Biochemist: The target is a DNA-binding protein from Bacillales, possibly just one domain of it: MIPSLEEQLKVVVLTATKEAIEDGRKQLAAREWMSLKEGAVYANVSYNSFIKFRERGLKVFEIDGIKRVSKKEIDIFLEKNSY

The starting binder is a nanobody, numbered sequentially along its chain: QVQLQESGGGLVQAGGSLRLSCATSTHLSDNSEVAWFRQAPGKEREFVAVLNYRFDDTDYANSVKNRFTISRDNAKNTVYLQMNSLKPEDTAVYYCAAGDASKWSPFSDYFDNWGQGTQVTVSS

Predicted starting complex, target first:
Amino acid sequence: MIPSLEEQLKVVVLTATKEAIEDGRKQLAAREWMSLKEGAVYANVSYNSFIKFRERGLKVFEIDGIKRVSKKEIDIFLEKNSY
Amino acid sequence: QVQLQESGGGLVQAGGSLRLSCATSTHLSDNSEVAWFRQAPGKEREFVAVLNYRFDDTDYANSVKNRFTISRDNAKNTVYLQMNSLKPEDTAVYYCAAGDASKWSPFSDYFDNWGQGTQVTVSS
């Protein structure tokens, strides 16, 4: 049974989408400094959950009003809060 | 090297609105950030807003939050700053600046491409 053209196109789009997401995660994993949204994606949590990490001790760096979080601080935070 | 050009400045009454444009000479990558800064006479340049191209996330200086909105139109290679509820304190030369977020460091100047600025004057 051969899938319809629509089904074939959906598979191609889903595959390309998964590859683009994976590439984004790899690029973020190679970076030391990230925006708060990038940090949430790196940590694989929602933005709202990530922001609450700040209340629980995640260090957020701010220069000239621009906020950053480091990969090292995210990794340290997640490790300390793992069981 | 990308070149940036601001436009849309002018004279406006307090409470009014303006939209600034920052045209970029080339398409910017997902690693790019574009920010608006402003400088009033006799004061240091200060941050206004930033847009991160990867997820289009934004941030704002507290003094402009909920009044200013940064956005972009990729088809036009343009970043906008919509300024609402303008106050005399918003009077300044506004600059757009671009940087590569993957190269950001707390120990170096980050924004390495700047426009020439556009004057915004808010009368009382």

Where does it sit?

Structural biologist: Across helices and strands of the target, where charged residues such as Arg31, Glu38, Lys67 and Arg68 mingle with nonpolar ones such as Trp33, Val41, Ile63 and Ile66. All structures and outcomes here are computed, so experiments might show something different. Each step edits the incumbent, the best binder so far.

Biochemist: Is predicted binding worse or better with asparagine in place of Phe55 and glutamine in place of Ser102?

Structural biologist: Worse, by prediction. Phe55, in CDR2, rests against the target's Leu28, Lys37, Glu38 and Val41, while Ser102, in CDR3, meets its Arg31. The variant has no reliable placement. Small, polar asparagine may cover that patch poorly, but either edit could be responsible.

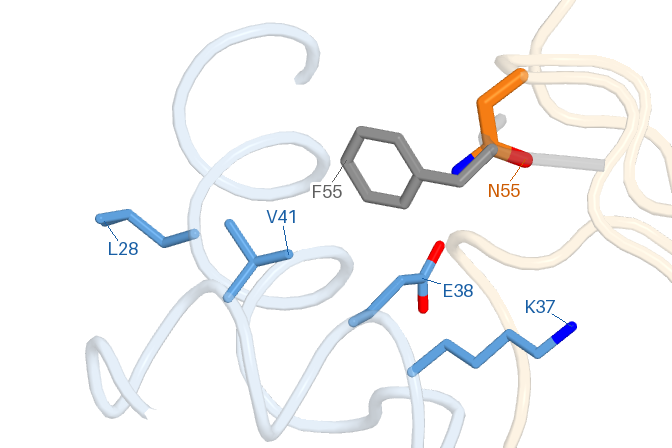
Asparagine in place of Phe55 near Leu28, Lys37, Glu38 and Val41, with the old side chain gray, the new one orange and target residues blue. These views use one predicted model apiece and draw its polar contacts as dashes; only those that persist from model to model count as bonds in the text.

Biochemist: With aspartate in place of Glu33 and phenylalanine in place of Trp104, is predicted binding weaker or stronger?

Structural biologist: Weaker, the predictions suggest. Glu33, in CDR1, forms a salt bridge with the target's Arg68, and Trp104, in CDR3, lies against its Trp33, Phe61, Ile63 and Arg68. The new pose is uncertain. Both edits shrink a side chain, so reach may matter as well as chemical type.

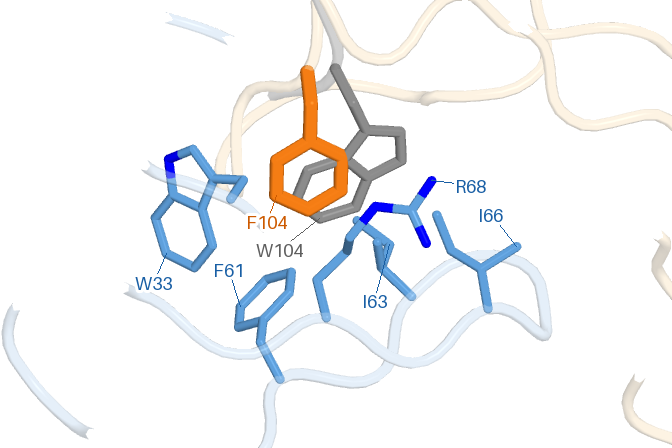
Phenylalanine in place of Trp104, near the target's Trp33, Phe61, Ile63, Ile66 and Arg68.

Biochemist: Are lysine in place of Phe107 and glycine in place of Asp109 tolerated without loss of predicted affinity?

Structural biologist: Yes, and predicted affinity even improves, making this the incumbent. Neither original CDR3 residue has a stable contact. Lys107 gains none, Gly109 only grazes the target's Asp64, and the binder's Trp104 and Pro106 lose the target's Phe61. These contacts don't explain the gain, though removing an acid near Asp64 might ease repulsion.

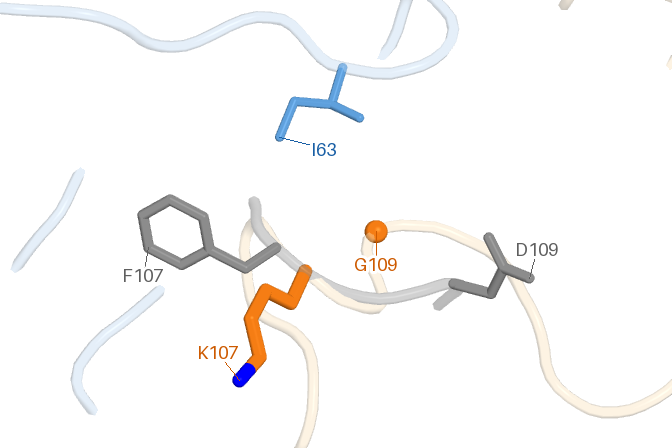
Glycine in place of Asp109 and lysine in place of Phe107, with the target's Ile63 and the old binder laid onto the new pose.

Biochemist: Would you expect aspartate in place of Asn31 and tyrosine in place of Phe55 to loosen the hold?

Structural biologist: Yes, the predicted hold loosens greatly. Asn31, in CDR1, only brushes the target's Arg31, while Phe55 covers the patch around its Val41. The edits add a charge and a hydroxyl, but without a dependable pose I can't explain so large a loss.

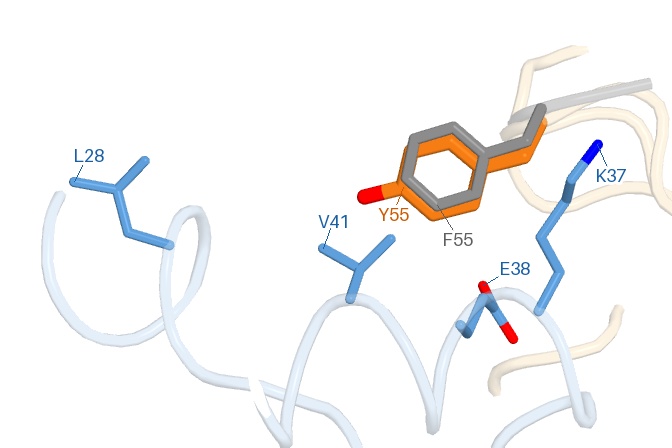
Tyrosine in place of Phe55, near the target's Leu28, Lys37, Glu38 and Val41.

Biochemist: Where does a variant with glutamate in place of both Phe55 and Asp59 stand?

Structural biologist: Far behind the incumbent in predicted binding, with no clear pose. An acid at 55 would trade ring packing for a charge beside the target's Glu38. Asp59, also in CDR2, pairs with the target's Lys67, and lengthening it may spoil that geometry.

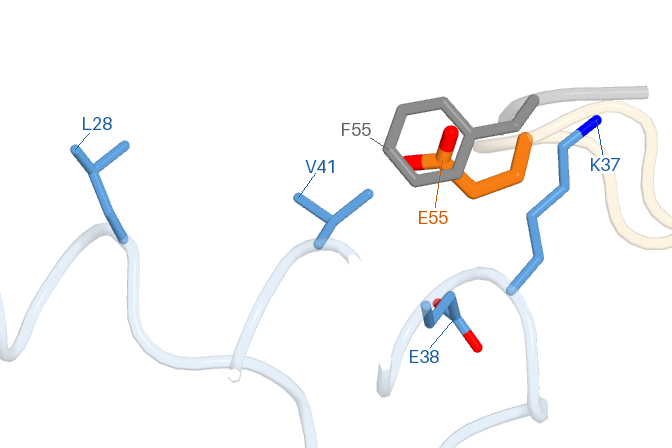
Glutamate in place of Phe55, near the target's Leu28, Lys37, Glu38 and Val41.

Biochemist: Are asparagine in place of Asp59 and phenylalanine in place of Trp104 harmful or helpful?

Structural biologist: Very harmful, the predictions say, and the placement becomes unreliable. Asparagine lacks the charge for the bridge to the target's Lys67, and phenylalanine offers less surface to its Trp33, Ile63 and Arg68. Phe104 has now fared poorly twice, though never alone.

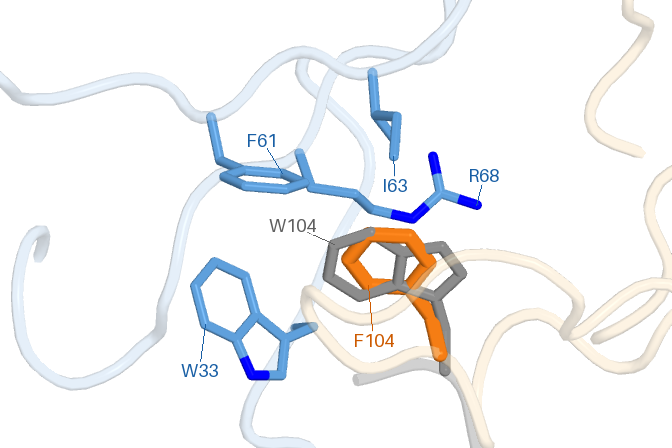
Phenylalanine in place of Trp104, beside the target's Trp33, Phe61, Ile63 and Arg68.

Biochemist: Is predicted binding worse or better with aspartate in place of Glu33 and serine in place of Asn52?

Structural biologist: Much worse, as modelled. Glu33 reaches the target's Arg68, and Asn52, in CDR2, hydrogen-bonds to its Glu38. Shorter side chains might fall short of both, but no trustworthy pose emerges to confirm it.

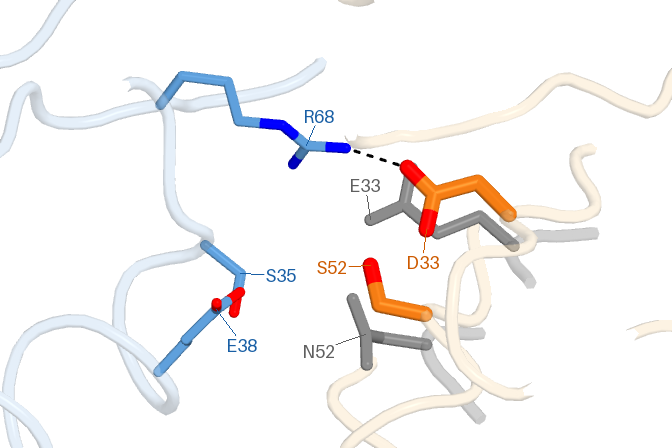
Aspartate in place of Glu33 and serine in place of Asn52, near the target's Ser35, Glu38 and Arg68.

Biochemist: Would arginine in place of Asn52 and tryptophan in place of Pro106 make predicted binding weaker or stronger?

Structural biologist: Far weaker, as computed, with the pose unresolved. Arginine could in principle pair with the target's Glu38, but it also brings positive charge toward its Lys67 and Arg68. Pro106 touches the target's Trp33, and a bulky replacement might distort CDR3.

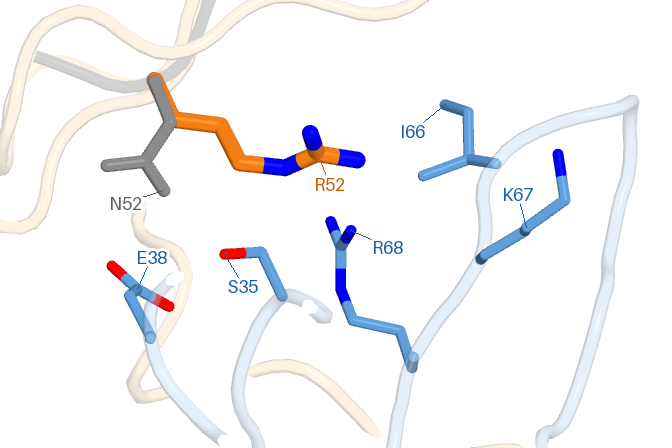
Arginine in place of Asn52, near the target's Ser35, Glu38, Ile66, Lys67 and Arg68.

Biochemist: Are threonine in place of Pro106 and lysine in place of Gly109 tolerated?

Structural biologist: No, predicted affinity drops. Pro106 leans on the target's Trp33, and Gly109 skims its Asp64. The variant's position is uncertain. Proline and glycine both have unusual backbone preferences, so replacing them may reshape the loop.

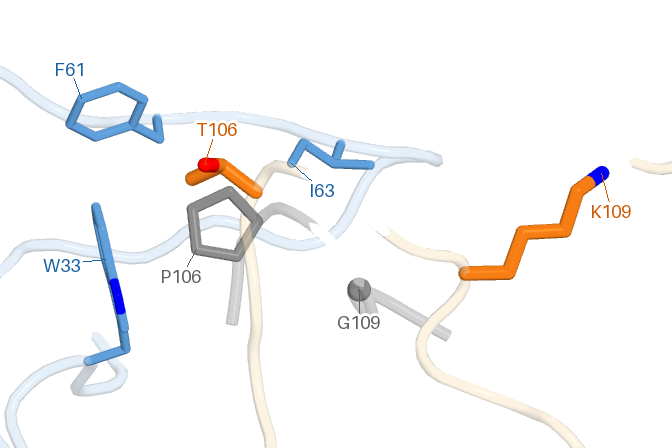
Threonine in place of Pro106 and lysine in place of Gly109, with the target's Trp33, Phe61 and Ile63.

Biochemist: Would you expect asparagine in place of Arg54 and alanine in place of Ser102 to loosen the hold?

Structural biologist: Yes, it is expected to loosen. Arg54, in CDR2, hydrogen-bonds to the target's Gln27 and lies along its Leu28, despite the like charge of Arg31 nearby. Asn54 bonds to the target's Glu38 instead. Ala102 still meets Arg31, and the binder's Asp57 gains a bond to the target's Lys37 backbone. I infer that arginine's reach may outweigh its awkward charge.

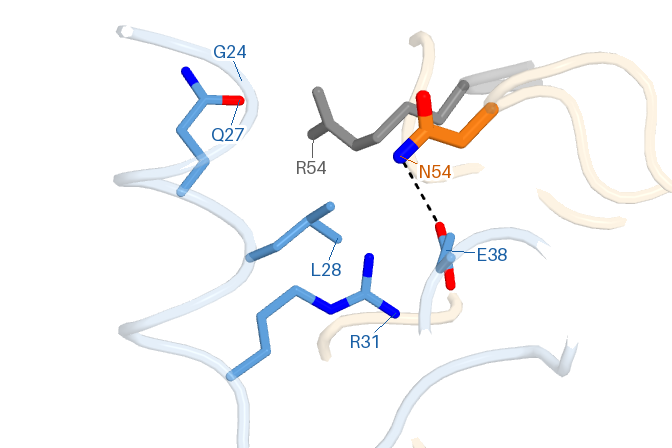
Asparagine in place of Arg54, near the target's Gln27, Leu28, Arg31 and Glu38.

Biochemist: Where do methionine in place of Phe55 and aspartate in place of Ser102 leave the binder?

Structural biologist: Behind the incumbent, by prediction. Met55 keeps the target's Lys37 and Glu38 but misses Leu28 and Val41, suggesting that a flexible chain covers less than a ring. Asp102 hardly reaches the target's Arg31, despite their opposite charges, and the binder's Ala101 loses its backbone hydrogen bond to that arginine.

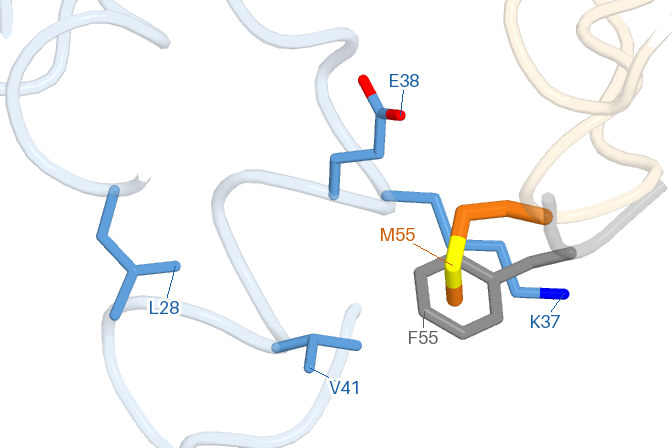
Methionine in place of Phe55, near the target's Leu28, Lys37, Glu38 and Val41.

Biochemist: Are aspartate in place of Asn31 and proline in place of Ala101 harmful or helpful?

Structural biologist: Strongly harmful in the prediction, leaving no credible pose. Asn31 is peripheral, while Ala101's backbone bonds to the target's Arg31. Proline could constrain CDR3 unfavorably there, but Asp31 also appeared in an earlier large loss, so the cause stays open.

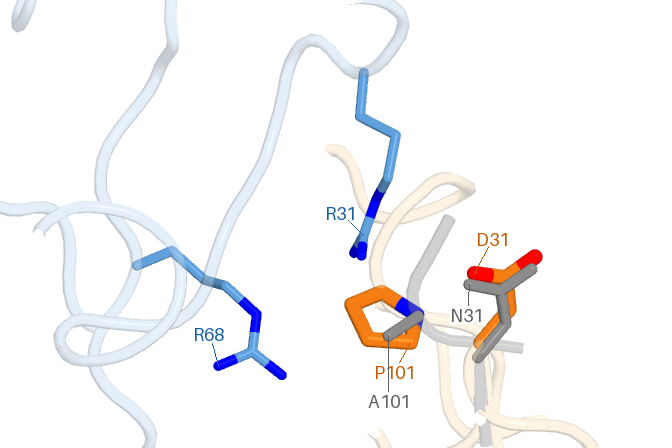
Proline in place of Ala101 and aspartate in place of Asn31, with the target's Arg31 and Arg68.

Biochemist: Is predicted binding worse or better with phenylalanine in place of Asn52 and glutamate in place of Asp57?

Structural biologist: Much better, by prediction, and this becomes the incumbent. Phe52 gives up the hydrogen bond to the target's Glu38 and settles against its Ser35 and Ile66. Glu57 keeps aspartate's bond to Ser35 and contact with Lys37, and adds bonds to the target's backbone at Leu36 and Lys37. The ring may bury nonpolar surface while the longer acid reaches the backbone amides, but neither edit is isolated.

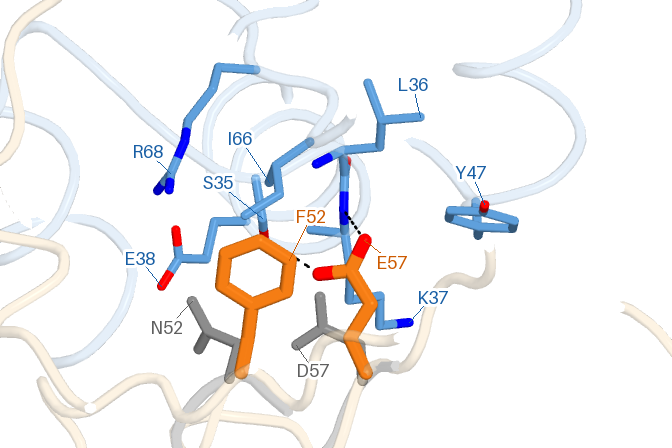
Glutamate in place of Asp57 and phenylalanine in place of Asn52, near the target's Ser35, Leu36, Lys37, Glu38 and Ile66.

Biochemist: Would aspartate in place of Asn31 and phenylalanine in place of Pro106 make predicted binding weaker or stronger?

Structural biologist: Probably neither, as modelled, so the incumbent stays. Asp31 forms a salt bridge with the target's Arg31, and Arg54 gains contact with its Leu28. Phe106 keeps the target's Trp33 but loses the Ile63 contact that proline now has. Also lost are Glu57's bond to the target's Leu36, Ala101's to its Arg31 and Trp104's contact with its Arg68. Gains and losses may cancel.

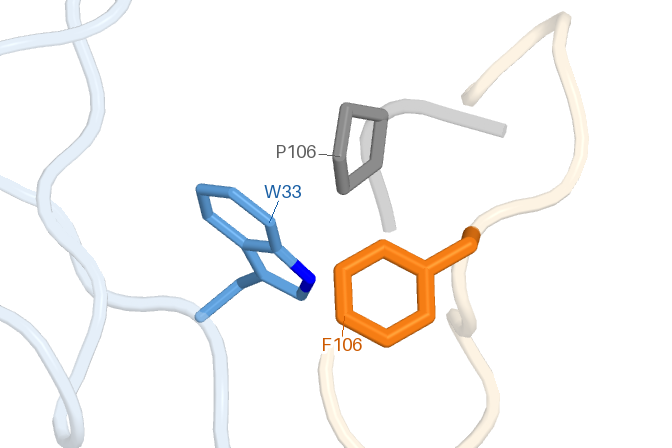
Phenylalanine in place of Pro106 beside the target's Trp33, with the old binder laid onto the new pose.

Biochemist: Are tyrosine in place of Phe55 and glycine in place of Ser108 tolerated?

Structural biologist: Yes, with predicted affinity about unchanged, and neither is kept. Tyrosine meets the target's Lys37, Glu38 and Val41, just as phenylalanine now does, and position 108 in CDR3 makes no lasting contact either way. Either ring seems acceptable in this background.

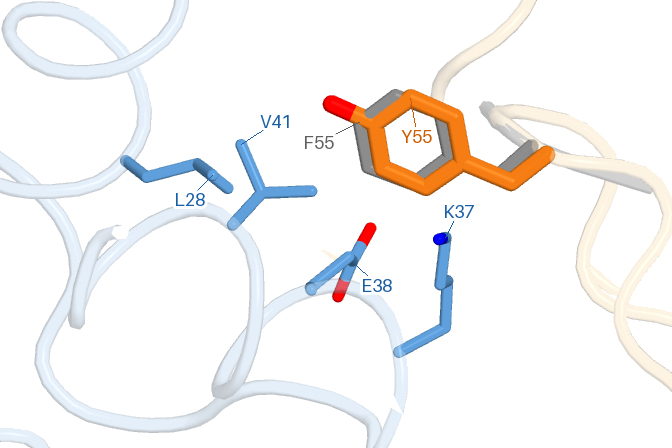
Tyrosine in place of Phe55, beside the target's Leu28, Lys37, Glu38 and Val41.

Biochemist: Would you expect phenylalanine in place of Asp59 and threonine in place of Ser105 to loosen the hold?

Structural biologist: Yes, greatly, as computed. Phe59 nestles against the target's Leu36, Ile66 and Lys67 but forfeits the salt bridge, while position 105 still just grazes its Trp33. Arg54 gains a bridge to the target's Glu38, yet Trp104 loses its Ile63 and Phe111 its Ile66. Added packing apparently cannot repay those losses.

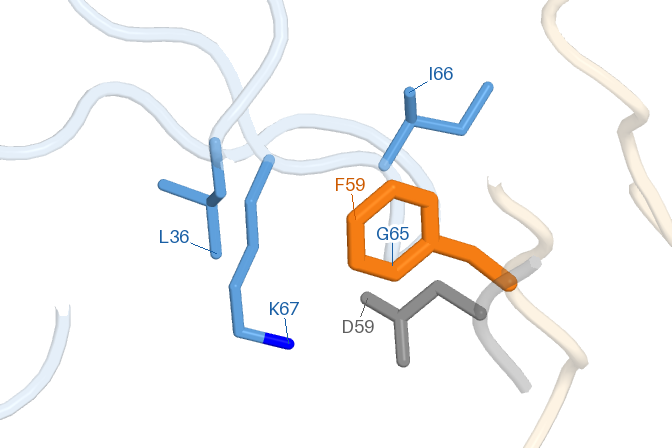
Phenylalanine in place of Asp59, near the target's Leu36, Gly65, Ile66 and Lys67.

Biochemist: Where does a variant with tyrosine in place of Asp59 and aspartate in place of Pro106 stand?

Structural biologist: Far behind in predicted binding, and it cannot be placed with confidence. Tyrosine again removes the charge facing the target's Lys67, while aspartate puts one where proline meets its nonpolar Trp33 and Ile63. Either mismatch could be costly.

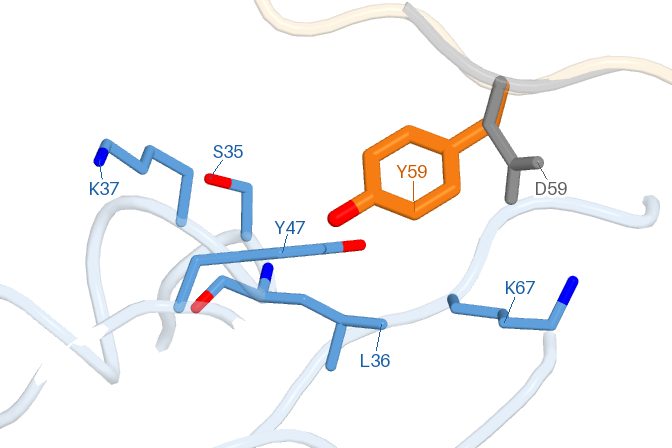
Tyrosine in place of Asp59 near the target's Leu36, Lys37 and Lys67, with the variant laid onto the earlier design's pose.

Biochemist: Are tyrosine in place of Phe55 and proline in place of Tyr110 harmful or helpful?

Structural biologist: Helpful, by prediction, and both enter the incumbent. Tyr55 preserves the ring's contacts, while Pro110, in CDR3, meets the target's Arg68 where tyrosine had no stable partner. The binder's Asn31 gains a hydrogen bond to the target's Arg31, and its framework Phe37 reaches Asp64. However, Glu57 loses the target's Leu36, Ala101 its Arg31 and Pro106 its Trp33. Tyr55's earlier neutral showing points toward proline, perhaps through loop shape, without isolating it.

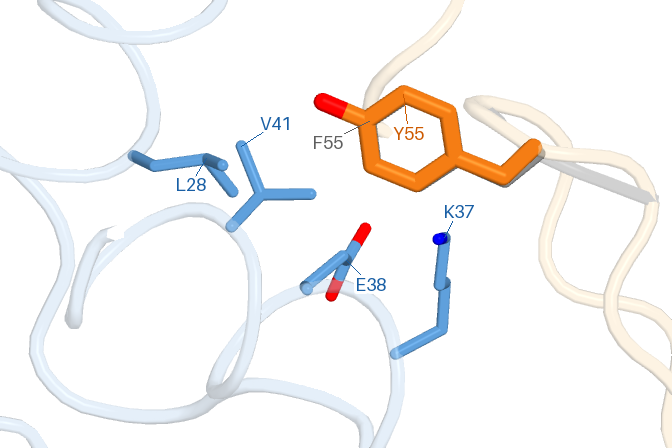
Tyrosine in place of Phe55, with the target's Leu28, Lys37, Glu38 and Val41.

Biochemist: Is predicted binding worse or better with threonine in place of Asp59 and arginine in place of Phe111?

Structural biologist: Worse, by prediction. Asp59's bridge to the target's Lys67 and Phe111's packing against its Ile66 both vanish, and neither replacement finds a partner. Pro106 regains the target's Trp33, but Asn31 loses its bond to Arg31. Threonine lacks the charge a lysine invites, and arginine is a poor match for isoleucine.

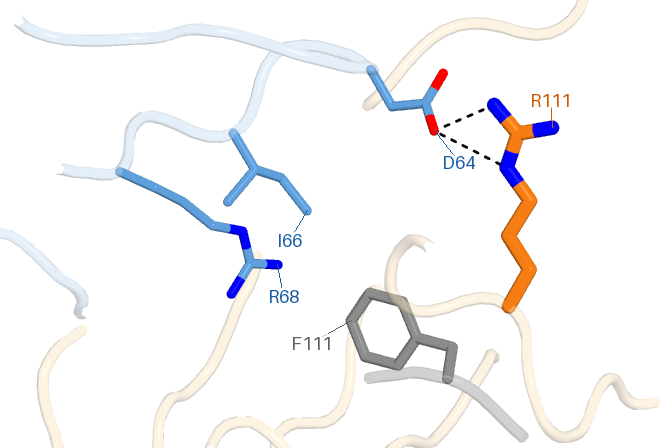
Arginine in place of Phe111, near the target's Asp64, Ile66 and Arg68.

Biochemist: Which design comes out best overall?

Structural biologist: The one carrying Phe52, Tyr55, Glu57, Lys107, Gly109 and Pro110, predicted to bind far better than the start, with a confident interface: QVQLQESGGGLVQAGGSLRLSCATSTHLSDNSEVAWFRQAPGKEREFVAVLFYRYDETDYANSVKNRFTISRDNAKNTVYLQMNSLKPEDTAVYYCAAGDASKWSPKSGPFDNWGQGTQVTVSS

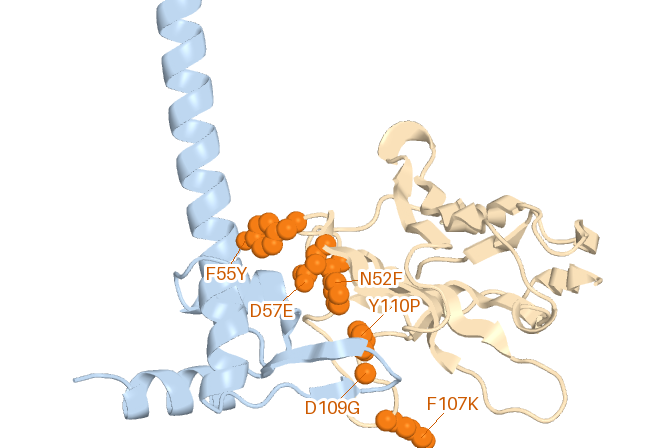
The whole final complex, with the target pale blue, the binder pale orange and side chains that differ from the start as orange spheres.

Biochemist: What does this target want from a binder?

Structural biologist: The predictions favor well-placed acids among aromatic rings. The binder's Glu33 pairs with the target's Arg68, Asp59 with its Lys67, and Glu57 with its Ser35 and Lys37 backbone. Phe52 covers the target's Ser35, a ring at 55 its Lys37, Glu38 and Val41, and Trp104 its Trp33, Ile63 and Arg68. The binder's Phe47, Val50 and Phe111 surround the target's Ile66, Arg54 reaches its Gln27 and Leu28, and Pro110 rests against its Arg68.

Since the edits come in pairs, single-residue lessons remain inferences. Still, the predictions argue against replacing Asp59, even with glutamate, against shrinking Glu33, Arg54 or Trp104, and against giving up the ring at 55 or 111. They also caution against judging by one new salt bridge or patch of packing, which can cost contacts elsewhere.